Researcher: A phenylalanine sits in a loop at this site on the target, a PPC domain-containing protein from Alcaligenaceae. The binder is a nanobody, numbered sequentially rather than by an antibody scheme.

The target is: MTDKIECGRVGRIVTARLMCNDDLVTGIEDACVKYGINRAFVKSGLGSLFRTSLMQNEGAHAKTIEVSGFAVEVLSLNGEIELAPATQTPVARLYGIVADNQGTVFAGRFVKSEAPVCVTVEVVIQEWIASDERYG

The starting binder is: QVQLQESGGGLVQPGGSLRLSCAASGSTSGILLMGWYRQVPGKERELVATILSDDNTYFADSARGRFTISRGNAKNTVYLQMNNLKPEDTAVYYCWSALWYNLFTATWGQGTQVTVSS

Folding the sequences together gives this model.
């Protein structure tokens, strides 16, 4: 899809509770596998992580920062879910804002397998059904 | 308020073991998390292990497989069993706890020194 505008509709809205030691990224991908969701937006997330790695910038200037504390609070979570052509599995690209225990705020892309959930993270996943030749 | 008292630190040879204890007292009914941080002088504190009130546990990579964390029968005491100790485990170990309604603010113990040296 290369058009600047895509029409579609919201399919299922899934709320997922990620539990202690689930990974934020793979936990969301696993929830999508469970419900057969291949295209979606992650619209919110709230909860805590033991730590996280955030990638900032992209390409040759990409850098990763490490955020840790007693609990790293997730203040903002959003992103996209798309089916990876090679593996036919949903892949999440997740961005957000976290705070450490000193209240310092960090933003970036959550690195897969580097965001273990502390207590819980509640996530809203909004399935996207692209409008093409088919409606409903 | 919650007060934490650590004990069990000391001097041990490489390969040895120590068991740290942390006793919580005061208003302990709201404790959701307890665990251990350690600090090498001149460095930031680093997480070692956490135990939740439902007994789920978390370990930093440096502790995984060598350390275990457990709760005593009264549930207000937490133990860190440290096995196969290495010189890089030398640090002040701090017990900490957090209440279910405020995970930003922890209660800390005063720390107990662990020294691993030949």
């Amino acid at each position: 899809m290369t058009d600047k505008i895509e029409c579609g509709r919201v399919g299922r809205i899934v709320t997922a509770r990620l539990m202690c030691n689930d990974d934020l990224v793979t936990g969301i991908e696993d929830a999508c596998v469970k419900y057969g969701i291949n295209r979606a937006f992650v619209k919110s997330g709230l909860g805590s992580l033991f730590r996280t790695s955030l990638m900032q910038n992209e390409g040759a200037h990409a850098k990763t920062i490490e955020v840790s504390g007693f609990a790293v609070e997730v203040l903002s979570l959003n992103g996209e879910i798309e089916l990876a052509p090679a593996t036919q599995t949903p892949v999440a690209r997740l961005y957000g804002i976290v705070a450490d225990n000193q209240g310092t705020v960090f933003a970036g892309r959550f690195v897969k397998s580097e965001a273990p959930v502390c207590v819980t993270v509640e996530v809203v996943i909004q399935e996207w059904i692209a409008s093409d030749e088919r409606y409903g | 308020q919650v007060q934490l008292q650590e004990s069990g630190g000391g001097l041990v040879q490489p390969g040895g073991s120590l068991r740290l204890s942390c006793a919580a007292s005061g208003s302990t009914s709201g404790i959701l998390l307890m665990g251990w941080y350690r600090q090498v002088p001149g460095k930031e504190r680093e997480l070692v292990a956490t135990i939740l009130s439902d007994d789920n546990t978390y370990f930093a990579d440096s502790a995984r497989g060598r350390f275990t964390i457990s709760r005593g029968n009264a549930k207000n005491t937490v133990y860190l069993q440290m096995n196969n100790l290495k010189p890089e485990d030398t640090a002040v170990y701090y017990c900490w706890s957090a209440l279910w309604y405020n995970l930003f603010t922890a209660t800390w113990g005063q720390g107990t020194q662990v020294t691993v040296s030949s």

How do they meet?

Modeller: Nothing here is measured; every structure and effect is predicted. That phenylalanine, Phe70, touches the binder's framework Tyr37 and CDR3 residues Trp96 and Ala106. The binder's CDR2 lies against the target's Cys20, Asn21, Phe50, Arg51 and Pro116.

Researcher: With alanine in place of the binder's Leu103, how well does it bind?

Modeller: Probably far less well. This CDR3 leucine only grazes the target's Ser48, Phe70, Ala71 and Val119, yet the mutant has no reliable predicted placement. Its nonpolar bulk may matter more than those light contacts suggest.

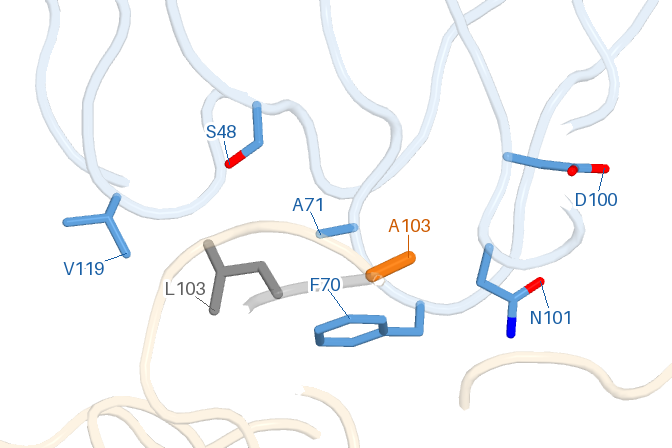
Alanine in place of Leu103 near the target's Ser48, Phe70, Ala71 and Val119, with the old side chain gray, the new one orange and target residues blue. Throughout, dashed lines are the polar contacts of just the one model drawn; the text counts only contacts that most of the models share.

Researcher: Phenylalanine in place of Leu52, in CDR2: gain, loss or wash?

Modeller: A large predicted loss. Leucine rests against the target's Cys20 and Phe50, while the mutant's position is uncertain. The ring is still hydrophobic, so its size or shape may be the difficulty.

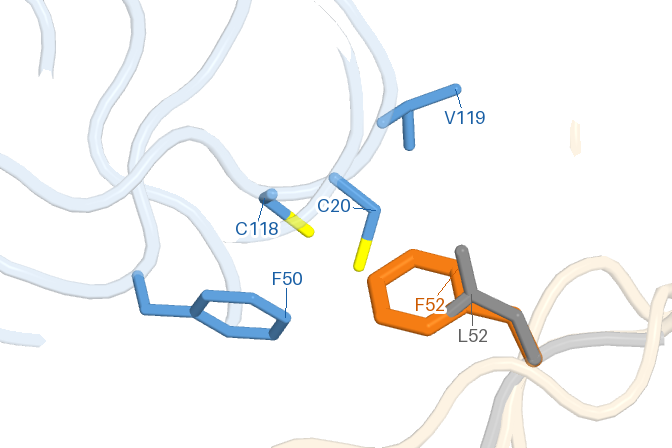
Phenylalanine in place of Leu52, overlaid on the earlier pose, near the target's Cys20, Phe50, Cys118 and Val119.

Researcher: Would valine in place of Ala106 loosen the binder's hold?

Modeller: Yes, it is predicted to loosen. Alanine's methyl group meets the target's Phe70, and with valine no dependable arrangement emerges. There may be little room for a branched side chain.

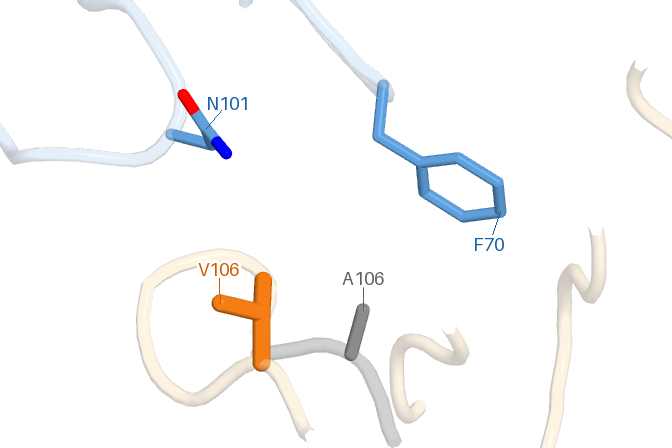
Valine in place of Ala106, beside the target's Phe70 and Asn101.

Researcher: What's the likely effect of tryptophan in place of Ala106?

Modeller: Likely a large loss in binding. Aromatic rings can stack, but this mutant finds no convincing fit. As with valine, I suspect crowding where alanine meets the target's Phe70.

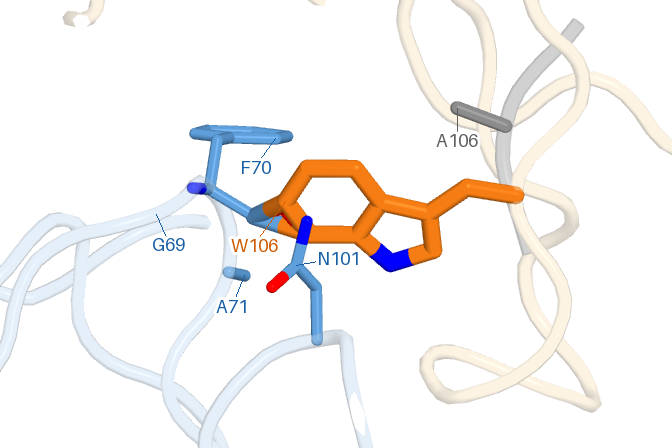
Tryptophan in place of Ala106, near the target's Gly69, Phe70 and Ala71.

Researcher: True or false: tyrosine in place of Leu32 makes a weaker binder.

Modeller: True, by prediction. This CDR1 leucine just brushes the target's Val119, and the mutant cannot be placed with confidence. So slight a contact does not explain the loss.

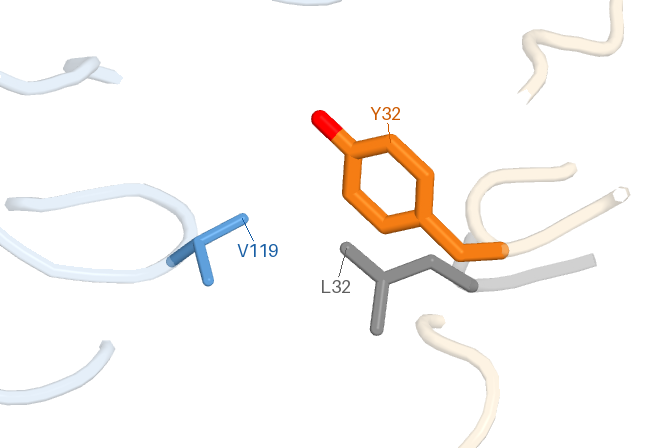
Tyrosine in place of Leu32, near the target's Val119.

Researcher: Would asparagine in place of Leu103 help the binder engage?

Modeller: No, it should hinder engagement, and the modelled complex is doubtful. Asparagine is roughly leucine's size, but its polar amide may be a poor neighbour for the target's Phe70, Ala71 and Val119.

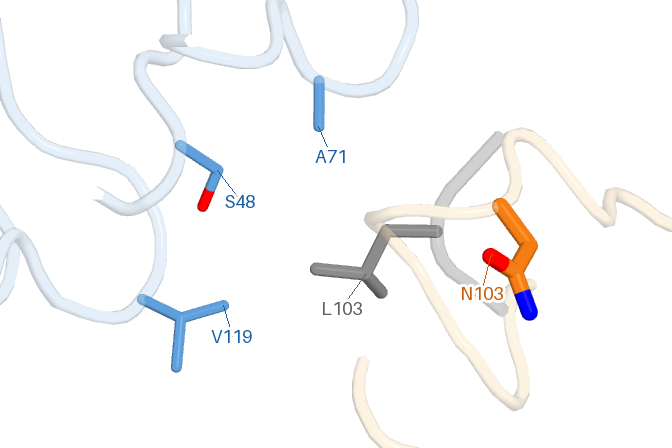
Asparagine in place of Leu103, overlaid on the earlier pose, near the target's Ser48, Ala71 and Val119.

Researcher: How well does it bind with arginine in place of Leu103?

Modeller: Probably less well than the incumbent, still the starting design. The target's acidic Glu73 is nearby, but without a trustworthy pose there is no evidence of a salt bridge. A charge may sit badly among leucine's mostly nonpolar neighbours.

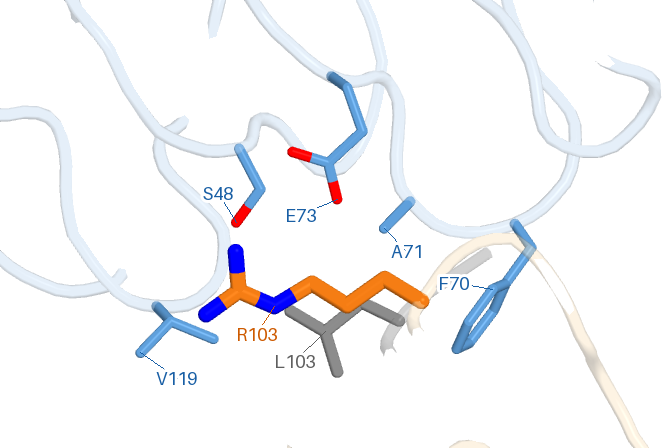
Arginine in place of Leu103, near the target's Phe70, Ala71, Glu73 and Val119.

Researcher: Leucine in place of Thr57, together with asparagine in place of Phe104: gain, loss or wash?

Modeller: A predicted loss. In the incumbent, Thr57 in CDR2 makes a backbone hydrogen bond to the target's Asn21, and Phe104 in CDR3 lies against Glu73 and Ala99 on its strands. The mutant's contacts are unresolved, and neither substitution can be blamed alone.

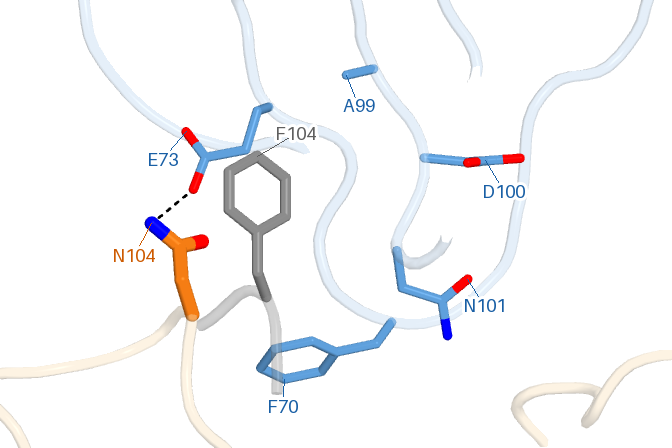
Asparagine in place of Phe104, near the target's Phe70, Glu73 and Ala99.

Researcher: Would glutamine in place of Leu103 loosen the hold?

Modeller: Yes, it is expected to, and again the placement is unreliable. Alanine, asparagine, arginine and glutamine all fare worse than leucine, which suggests that the patch by the target's Ala71 and Val119 prefers a sizeable nonpolar group.

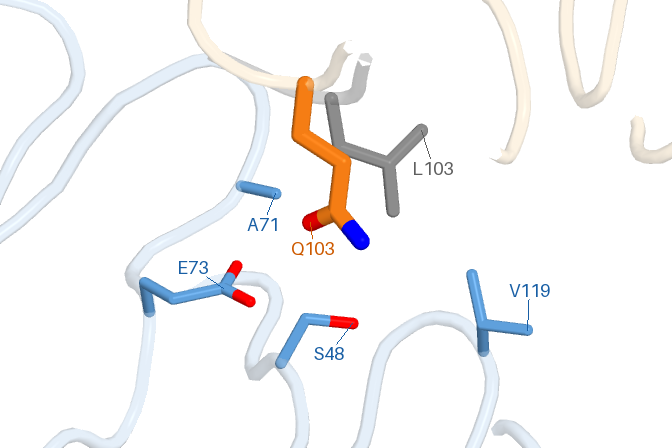
Glutamine in place of Leu103, overlaid on the earlier pose, near the target's Ser48, Ala71, Glu73 and Val119.

Researcher: What's the likely effect of leucine in place of Phe104 on its own?

Modeller: Likely no real change, so the incumbent stays. Leucine keeps the contacts with the target's Glu73 and Ala99, suggesting that an aromatic ring is not essential. Elsewhere, the binder's Leu52 trades Cys20 for Val119, and its Tyr37 loses a hydrogen bond to the backbone of Gly69.

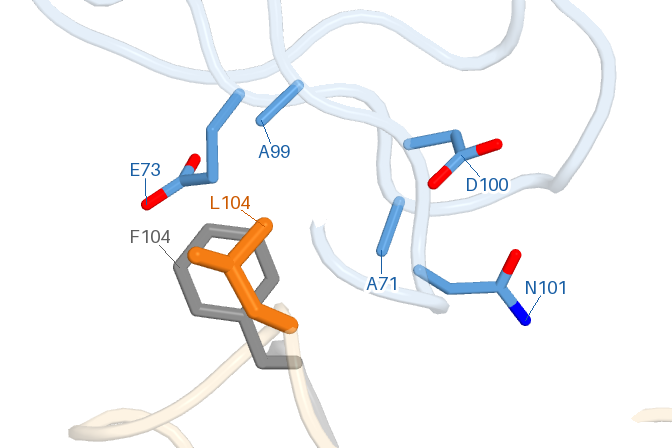
Leucine in place of Phe104, beside the target's Glu73 and Ala99.

Researcher: True or false: lysine in place of Leu52, with phenylalanine in place of Leu103, weakens the binder.

Modeller: True, it is predicted to be much weaker, with no credible pose. One substitution brings a charge to where leucine meets the target's Cys20 and Phe50; the other brings a rigid ring near Ala71 and Val119. Either or both could be responsible.

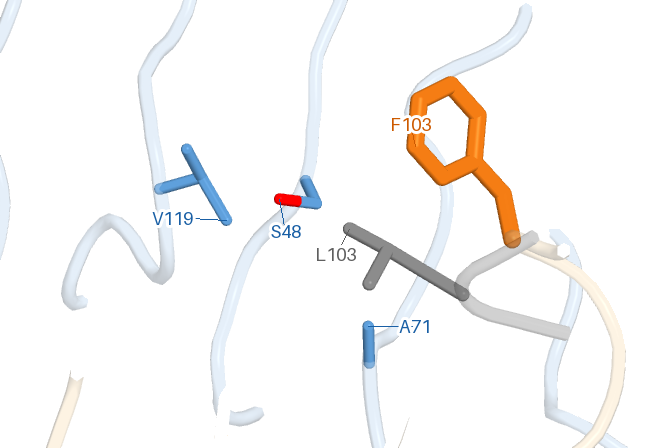
Phenylalanine in place of Leu103, overlaid on the earlier pose, near the target's Ser48, Ala71 and Val119.

Researcher: Would arginine in place of Phe104 help engagement?

Modeller: No, it should hinder it. The target's Glu73 and Asp100 offer negative charges, yet no settled complex is predicted. Since leucine is tolerated, I infer that this spot favors nonpolar contact with Ala99 and the carbon stem of Glu73.

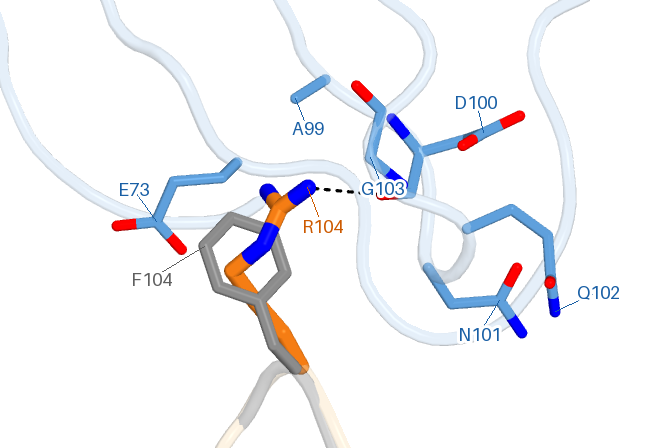
Arginine in place of Phe104, near the target's Glu73, Ala99 and Asp100.

Researcher: With tyrosine in place of Thr57, how well does it bind?

Modeller: Probably better, and this mutant becomes the incumbent. The hydrogen bond to the target's Asn21 persists, as it uses the binder's backbone. The ring adds no target contact, and the binder's Leu52 loses touch with Cys20, so the contacts leave this gain unexplained.

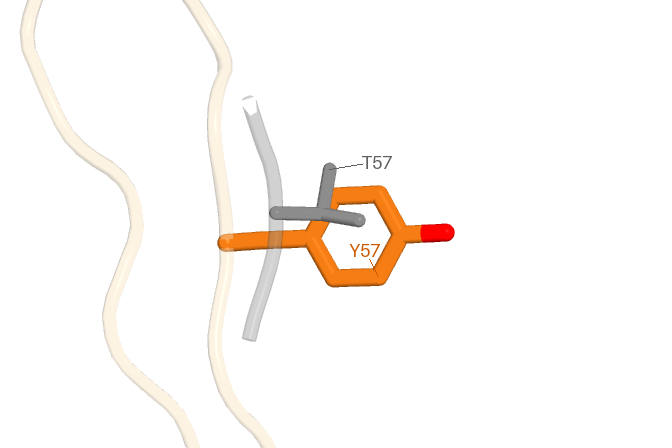
Tyrosine in place of Thr57, with no target residue close enough to be drawn.

Researcher: Isoleucine in place of Leu52 on that incumbent: gain, loss or wash?

Modeller: A predicted gain, carried forward with Tyr57. Leucine here touches the target's Phe50 and Val119; isoleucine keeps both and adds Cys118, although the binder's Tyr58 loses its hydrogen bond to Arg51. Branching closer to the backbone may suit this hydrophobic patch without adding the bulk of phenylalanine.

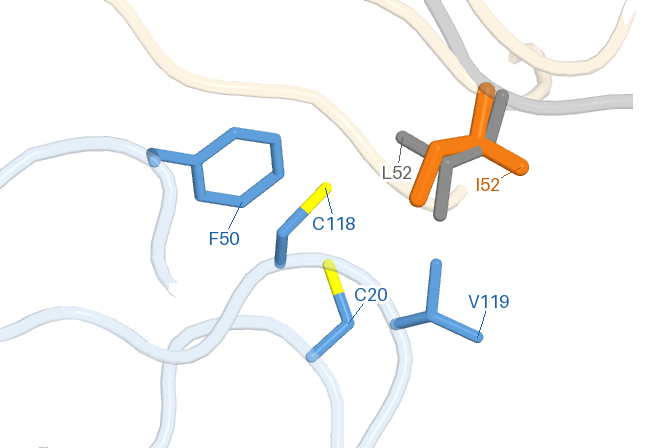
Isoleucine in place of Leu52, among the target's Cys20, Phe50, Cys118 and Val119.

Researcher: Would arginine in place of Asn56, plus phenylalanine in place of Tyr58, loosen the hold?

Modeller: No, it is predicted to tighten, and both CDR2 substitutions join the incumbent. Arginine touches the target's Cys20, as asparagine does. Phenylalanine keeps tyrosine's contacts with Phe50, Arg51 and Pro116, shedding a hydroxyl that no longer bonds to Arg51. The partners are unchanged, and the credit cannot be divided.

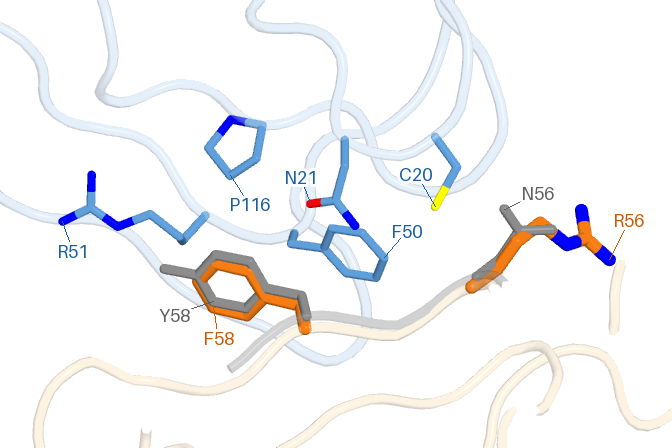
Arginine in place of Asn56 and phenylalanine in place of Tyr58, near the target's Cys20, Phe50, Arg51 and Pro116.

Researcher: What's the likely effect of leucine in place of Ala106?

Modeller: Likely a large loss in binding. Leucine still touches the target's Phe70, but the binder's framework Trp108 loses its contact with that ring, and Tyr37 loses its hydrogen bond to the Gly69 backbone. Extra bulk seems to displace its neighbours, which would also fit the valine and tryptophan results.

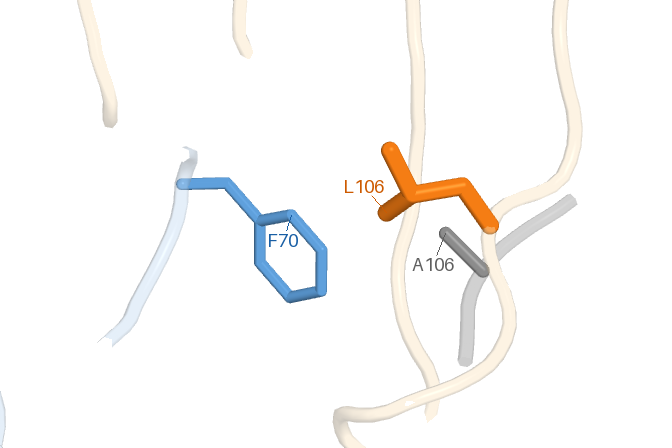
Leucine in place of Ala106, beside the target's Phe70.

Researcher: True or false: serine in place of Arg56 makes a weaker binder.

Modeller: True, much weaker in the prediction. Serine still reaches the target's Cys20, but the binder's Ile52 parts from Cys118 and Val119, and Trp108 from Phe70. The binder's Leu33 gains contact with Phe70, and Tyr37 a hydrogen bond to its backbone, apparently without compensating. Arginine's length may help seat CDR2, though this compares it only with serine.

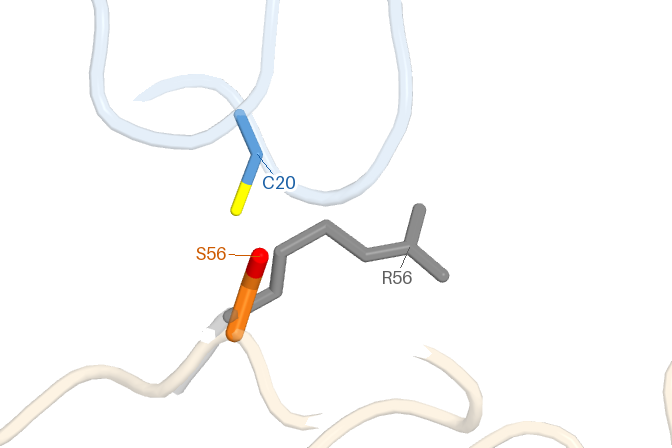
Serine in place of Arg56, beside the target's Cys20.

Researcher: Which design comes out best?

Modeller: The one carrying Ile52, Arg56, Tyr57 and Phe58. It is predicted to bind far better than the start, with moderate confidence in its interface.

Its sequence is: QVQLQESGGGLVQPGGSLRLSCAASGSTSGILLMGWYRQVPGKERELVATIISDDRYFFADSARGRFTISRGNAKNTVYLQMNNLKPEDTAVYYCWSALWYNLFTATWGQGTQVTVSS

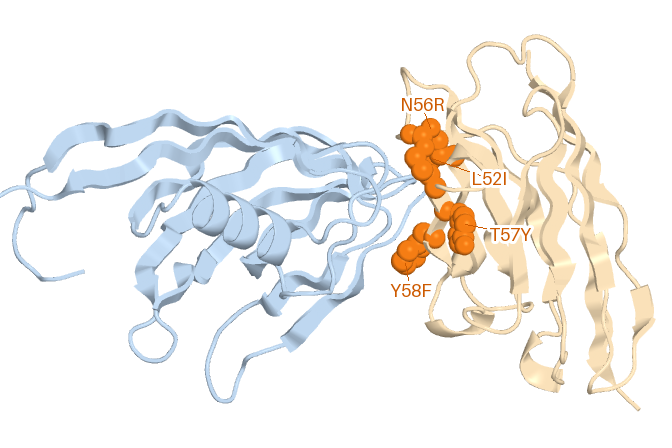
The whole final complex, with the target pale blue, the binder pale orange and side chains that differ from the start as orange spheres.

Researcher: What does this target want from a binder?

Modeller: The predictions favor surrounding the target's Phe70 with the binder's aromatic Tyr37, Trp96 and Trp108, while keeping a small alanine at 106. Tyr37 also hydrogen-bonds to the backbone of the target's Gly69, and the binder's Leu33 and Leu47 touch Cys118 and Ser68 respectively.

In CDR2, they favor isoleucine at 52 against the target's Cys118 and Val119, arginine over serine at 56 beside Cys20, and tyrosine at 57, whose backbone bonds to Asn21. The binder's Thr50 and Phe58 cover the target's Phe50, with the latter also reaching Arg51 and Pro116. In CDR3, they favor leucine at 103 and a nonpolar phenylalanine or leucine at 104, against the target's Glu73 and Ala99.

On the binder, they argue against enlarging Ala106, making Leu103 small or polar, and placing phenylalanine at 52, tyrosine at 32 or arginine at 104.